Mutations in a minibinder against a (+)-neomenthol dehydrogenase-like protein

The target was a (+)-neomenthol dehydrogenase-like protein from Lythraceae, or possibly one domain of it.

Target sequence: MAEASTILTAQRYAVVTGANKGVGFEICRLLYMKGVTVILTSRDEKKGLEAVCRLKEELSQQGSASLAGVGEVLFHQLEVTDSASIGSLVEFIESQYGKLDILVNNAGISGIVMDGNAFRRAVERAGGWVSLLTIYPLL

Starting binder: MSKEDFEFPGFSDSKGNGWTLEDVEVYEEGDSTTVVVEVRVSDGVLAEELLELHDKVVELAEEYGATRVFLNIVVD

Here is the predicted structure of the unmutated complex.
């Protein structure tokens, strides 16, 4: 019997928009506690970096009950209405991880969610979904 | 492939809210088949529910032959 899923046995990578506080921040916290590698994004770099530092410090103190040590949390700046900013994020993901499993497209304080077509176009400009796959071995 | 071809089972979060399938796209690039799924959820969603959603989406996409799955979750 083959394994249930080869995709599910790999490290999962998630991006959360609008994530320096509020609902987005809490989603980052919970995903990180579950061992997901989380890219916390926000427009404000200082607040985003502070949020990442808080998560790392807070969850490192919880001991072995959390899976936070399995994954990573890091910050990347993102202006969800700026195609160049979206492109920069996609290129970062490609160069660092070679895949992205989940995008949590949260409006945050701005009330504006990222246009899904803008994200898809940024992936196409970066070399397509194959570019995100060819860096990361399937097995 | 379109979302009409991708059978997505209905389910609700822990508060009884339904999850809405917004889009499914399939990309064939070399030997890889990538399935991209967009789902809308309430802002009351819990992270374990998002991970359960991802598990179900991966299961369905792999039955279709996907080697990669990307899930876009729009929080409403």
């Amino acid at each position: 019997m083959a394994e249930a899923s080869t995709i599910l046995t790999a490290q999962r990578y998630a991006v959360v928009t609008g994530a320096n506080k509020g609902v987005g921040f809490e989603i980052c916290r919970l995903l990180y506690m579950k061992g997901v590698t989380v890219i916390l994004t926000s427009r404000d770099e200082k607040k985003g970096l502070e949020a990442v530092c808080r998560l790392k410090e807070e969850l490192s103190q919880q001991g072995s009950a959390s899976l936070a040590g399995v994954g990573e949390v890091l910050f990347h700046q993102l202006e969800v209405t700026d195609s160049a900013s979206i492109g920069s994020l996609v290129e970062f993901i490609e160069s660092q991880y070679g895949k992205l499993d989940i995008l949590v497209n949260n409006a945050g304080i701005s009330g504006i969610v990222m246009d899904g077509n803008a994200f898809r176009r940024a992936v196409e400009r970066a070399g397509g979904w194959v570019s995100l796959l060819t860096i990361y071995p399937l097995l | 492939m379109s979302k009409e071809d991708f059978e997505f089972p209905g389910f609700s979060d822990s508060k009884g809210n339904g999850w809405t399938l917004e889009d499914v796209e399939v990309y064939e690039e070399g030997d890889s088949t990538t399935v991209v799924v967009e789902v809308r959820v309430s802002d009351g969603v819990l992270a374990e529910e998002l991970l359960e959603l991802h598990d179900k989406v991966v299961e369905l996409a792999e039955e279709y032959g996907a080697t990669r799955v990307f899930l876009n979750i729009v929080v409403d």

The structures and binding changes described here were computed for each variant, not measured.

Step 1. Versus the starting design, the first incumbent, a binder with D43Y and V69E was predicted to bind worse. V69, on the binder's third strand, had rested against target I7. In a shifted pose, E69 instead made backbone hydrogen bonds with target V130 and L132, and the binder's helix lost packing against target I7, L8 and R12. Loop residue 43 gave up only a glancing contact with target V23. Charge at a hydrophobic contact was the likelier cause, although the mutations were not separated.

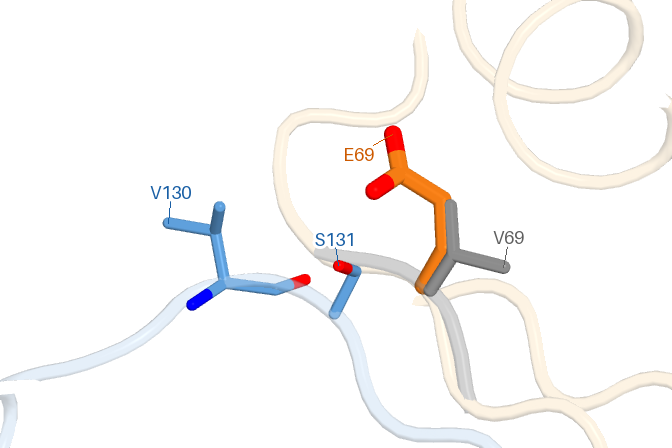
V69E near target V130 and S131, with the old binder laid onto the new pose, the old side chain gray, the new one orange and target residues blue. Throughout, dashed lines are the polar contacts of just the one model drawn; a bond that most other predictions lack is treated as absent in the text.

Step 2. Against the incumbent, the F70L variant was modelled as probably the stronger binder, and it took over. On the third strand, leucine kept the phenylalanine's contacts with target L100, D101, I102 and F119 but gave up L103 and W129. Elsewhere, binder Y27 gained packing and a hydrogen bond with target R120, and binder E62 a hydrogen bond with target T6. The smaller hydrophobic side chain may have let the binder settle more comfortably.

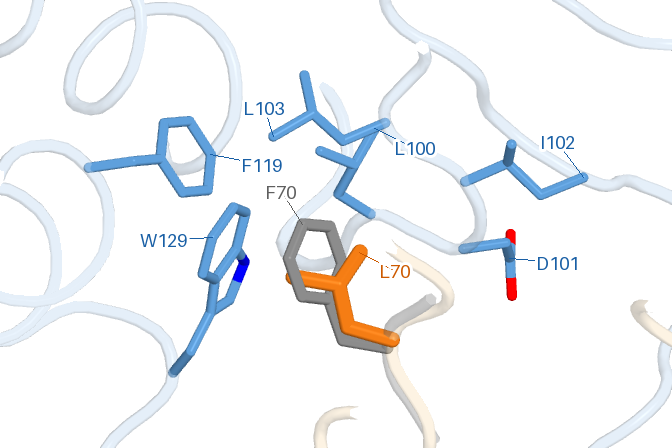
F70L among target L100, D101, I102, L103, F119 and W129.

Step 3. Given V75I, the variant was expected to roughly equal the incumbent, and was not kept. This third-strand position retained its backbone hydrogen bond with target N105 and its packing against N106, and now also reached target V104. The pose shifted, however, and binder E62 lost its hydrogen bonds to target T6, perhaps cancelling the gain.

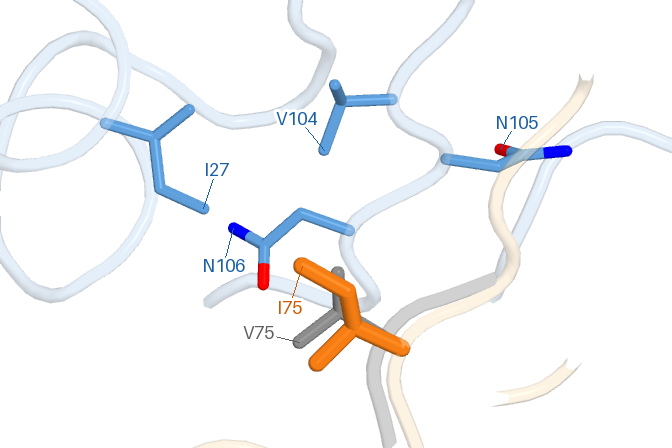
V75I beside target I27, V104, N105 and N106.

Step 4. Together, V26F and L70T disfavored binding in the prediction. Neither residue at binder position 26, on the first strand, held a lasting contact with the target. T70 hydrogen-bonded to the backbone of target L100 but lost the packing that leucine had supplied. A polar bond seemed a poor exchange in this largely hydrophobic patch, though V26F could have contributed.

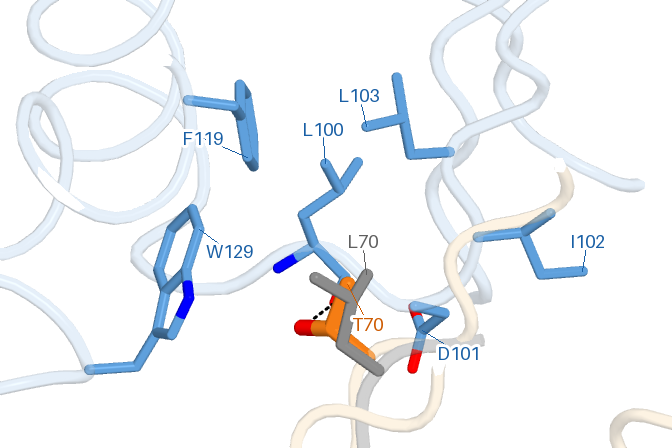
L70T among target L100, D101, I102, L103, F119 and W129.

Step 5. Relative to the incumbent, A47L with L70N was computed to bind worse. The binder took a different pose, in which N70 left the hydrophobic patch and hydrogen-bonded to target N117 and R120. Position 47, on the binder's helix, moved from target L30 and L31 to V23 and E26. Either polarity at 70 or bulk at 47 could have unsettled the earlier arrangement.

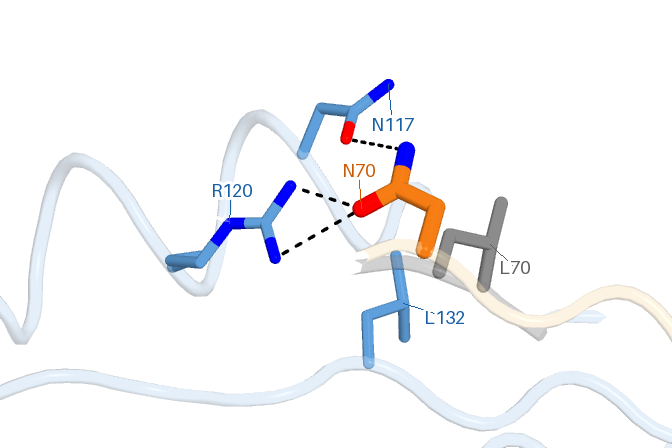
L70N near target N117, R120 and L132, with the old binder laid onto the new pose.

Step 6. The variant with E48R and I73M was predicted to be a far weaker binder than the incumbent. I73, on the third strand, had paired its backbone with target L103 and N105 and lain against V104, while E48, on the helix, had grazed target K34. The variant could not be placed reliably, so its contacts offered no explanation. A longer, unbranched side chain at 73 and a positive charge near the lysine were both plausible liabilities.

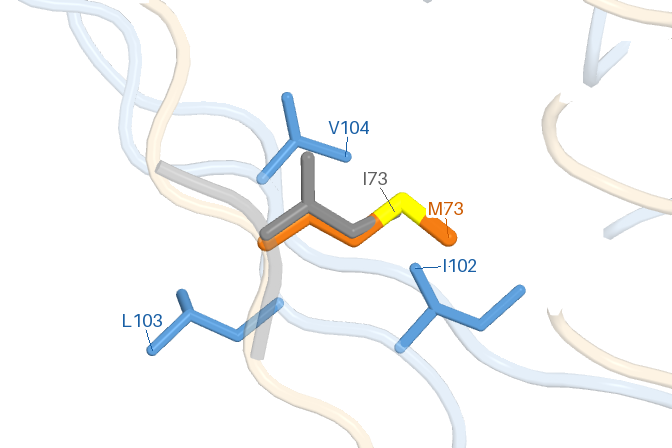
I73M beside target I102, L103 and V104, with the variant laid onto the earlier design's pose.

Step 7. Given I73V and V74T, the variant was expected to surpass the incumbent, and both mutations were carried forward. V73 preserved the pairing with target L103 and N105 and the packing against V104, and its backbone made a further hydrogen bond to N105. Binder position 74 only brushed that asparagine before and after. Valine and threonine are both beta-branched and suit strands, and less bulk at 73 may have eased the pairing, but neither mutation could be credited alone.

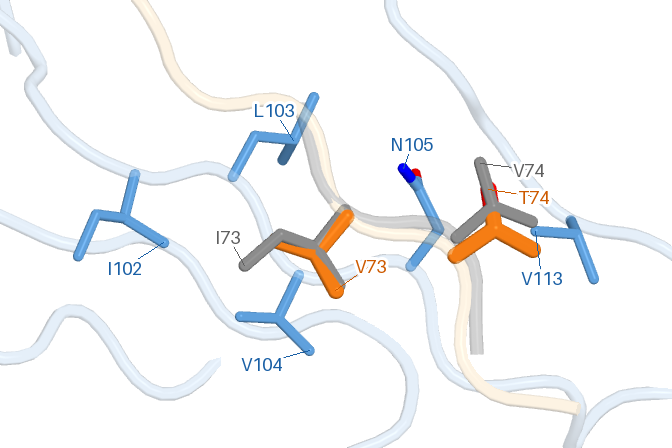
I73V and V74T alongside target I102, L103, V104, N105 and V113.

Step 8. E38S and N72L together had a roughly neutral influence on predicted binding, and the incumbent stayed. On the third strand, position 72 traded a hydrogen bond with target N105 for packing against target L103. Binder L70 gained contact with target W129, while binder V73 lost its extra bond to target N105. E38S, on the second strand, removed only a faint contact with target N117. New packing apparently balanced lost hydrogen bonding.

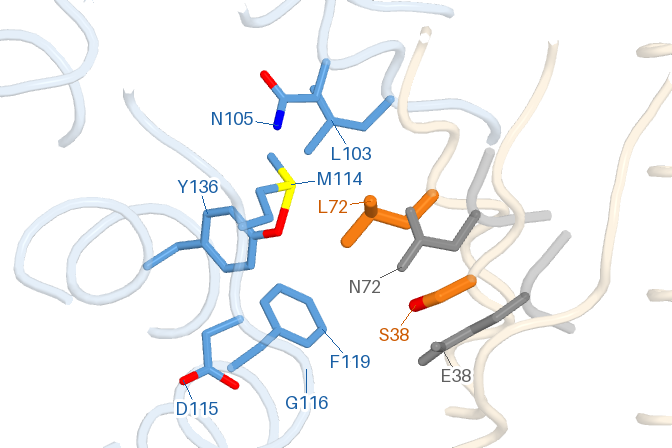
N72L and E38S with nearby target residues, including L103, N105, G116 and F119.

Step 9. Versus the incumbent, E29L with T67L was modelled to bind worse. The pose shifted, moving the marginal contacts of first-strand position 29 from target S131, L133 and T134 to E124 and G128. Binder loop position 67 lost its light touch on target I7. Neither leucine found a firm hydrophobic partner, but such minor contacts did not explain the decline.

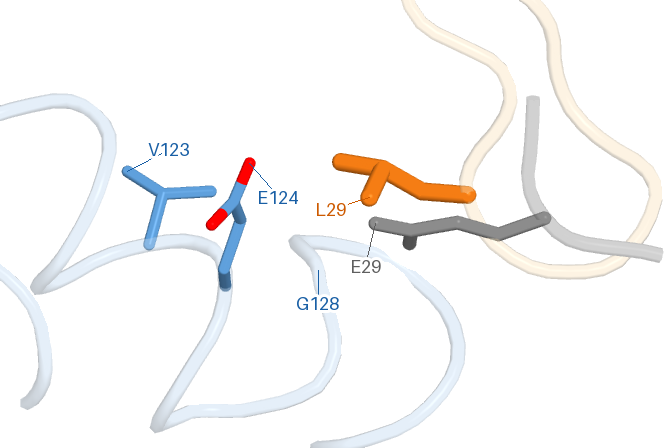
E29L near target V123, E124 and G128, with the old binder laid onto the new pose.

Step 10. The E25D variant was, by prediction, probably as good a binder as the incumbent, which was retained. E25, on the first strand, had formed a salt bridge with target R120, whereas the shorter aspartate made no persistent contact. That particular bridge therefore appeared dispensable.

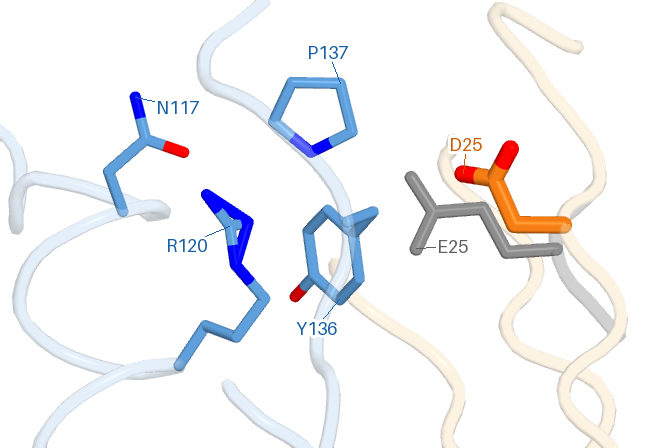
E25D near target N117, R120, Y136 and P137.

Step 11. Given Y27E and E48K, the variant was expected to fall short of the incumbent. Y27, on the first strand, had hydrogen-bonded to target R120 and lain against R120 and L133, while binder E48 had formed a salt bridge with target K34. In the variant's different pose, E27 had no regular partner and K48 merely skimmed target L30. Both the lost aromatic ring and the reversed charge may have mattered.

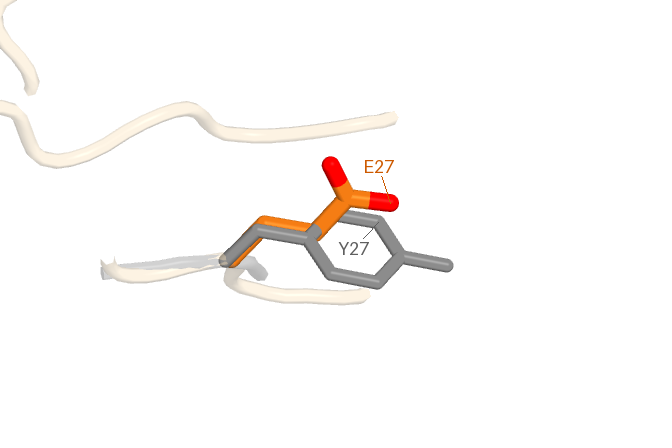
Y27E, with the old binder laid onto the new pose and no target residue close enough to be drawn.

Step 12. E29W had an essentially neutral influence on computed binding and was not adopted. The glutamate had only grazed target S131, L133 and T134, and the tryptophan found no stable contact. A large hydrophobic ring seemed to add nothing without a surface to lie against.

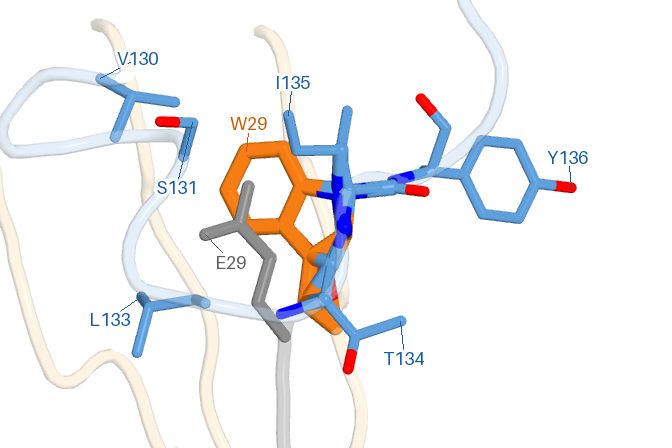
E29W near target V130, S131, L133, T134, I135 and Y136.

Step 13. Compared with the incumbent, L71E was predicted to bind far worse. The backbone of L71, in the middle of the third strand, had paired with target D101 and L103. In a different pose, E71 paired with target L132 and T134 and leaned on L133. Although the original bonds involved only the backbone, the side chain evidently mattered, perhaps because that pairing would have buried the glutamate's charge.

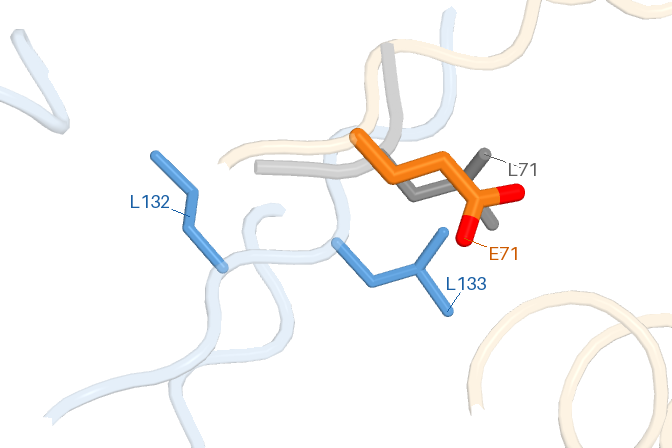
L71E near target L132 and L133, with the old binder laid onto the new pose.

Step 14. The variant with T34E and L46T was modelled as probably a stronger binder than the incumbent, and replaced it. On the second strand, T34 had rested on target L133, whereas E34 formed a salt bridge with target R120 and a hydrogen bond with target W129. Binder loop position 46 gained just a slight contact with target L30. In addition, binder E29 bridged to target R120, binder V45 met target I27, and binder R68 hydrogen-bonded to the backbone of target G98. Charge pairing offered the readiest explanation, though T34E was not tried alone.

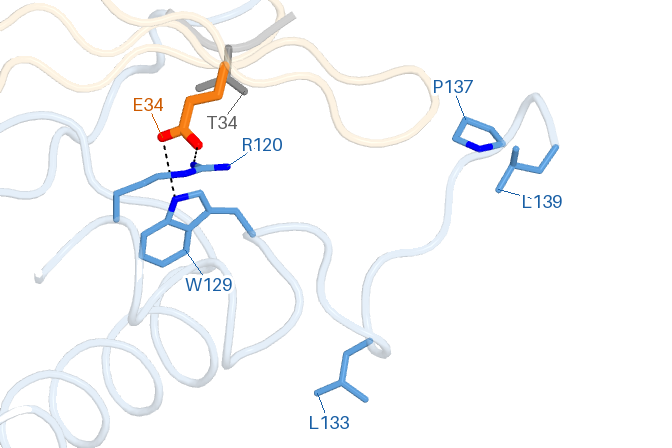
T34E among target R120, W129, L133, P137 and L139.

Step 15. With V69L, the variant was expected to bind less well than the incumbent. Leucine still lay against target I7, but binder E29 and E34 lost their salt bridges to target R120, and binder V45 lost contact with target I27. Taken with step 1, this suggested that position 69 needed valine's compact shape as well as its hydrophobicity.

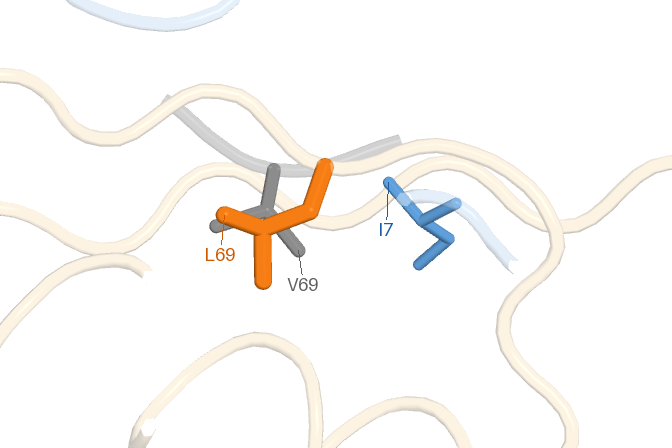
V69L beside target I7.

Step 16. E48D and V75I together left predicted binding about unchanged, and neither was kept. D48 preserved the salt bridge with target K34 but not the glutamate's packing. I75 kept the valine's contacts and added target I27 and V104. As in step 3, the wider reach of isoleucine came with no clear net benefit.

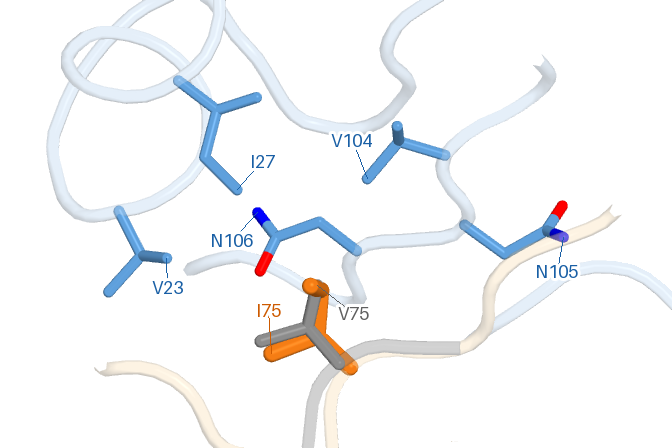
V75I among target V23, I27, V104, N105 and N106.

The best design overall came from step 14 and carried T34E, L46T, F70L, I73V and V74T. It was predicted to bind far better than the starting design, and its interface was modelled with confidence.

Final binder: MSKEDFEFPGFSDSKGNGWTLEDVEVYEEGDSTEVVVEVRVSDGVTAEELLELHDKVVELAEEYGATRVLLNVTVD

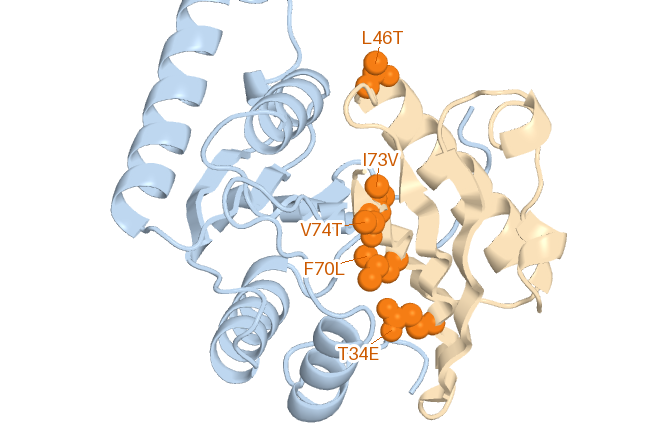
The whole final complex, with the target pale blue, the binder pale orange and the side chains that differ from the start as orange spheres.

The predictions favored a binder whose third strand paired, through the backbone at 71, 73 and 75, with target D101, L103 and N105. Along that strand they preferred moderately sized hydrophobic side chains: valine at 69, leucine at 70 and 71, and valine at 73, tested together with threonine at 74. Position 75 accepted valine or isoleucine. The binder's helix supplied a second surface, with A47, L50 and L51 around target L31, V58 against target I7 and L8, H54 and D55 engaging target R12, and an acidic residue at 48 facing target K34. Around target R120, the favored arrangement was tyrosine at binder position 27 with glutamates at 29 and 34.

The predictions argued most directly against glutamate at binder position 71 and the larger leucine at 69. On the less certain evidence of paired mutations, they also disfavored glutamate at 27 or 69, polar residues at 70, methionine at 73, extra bulk at 47 and positive charge at 48.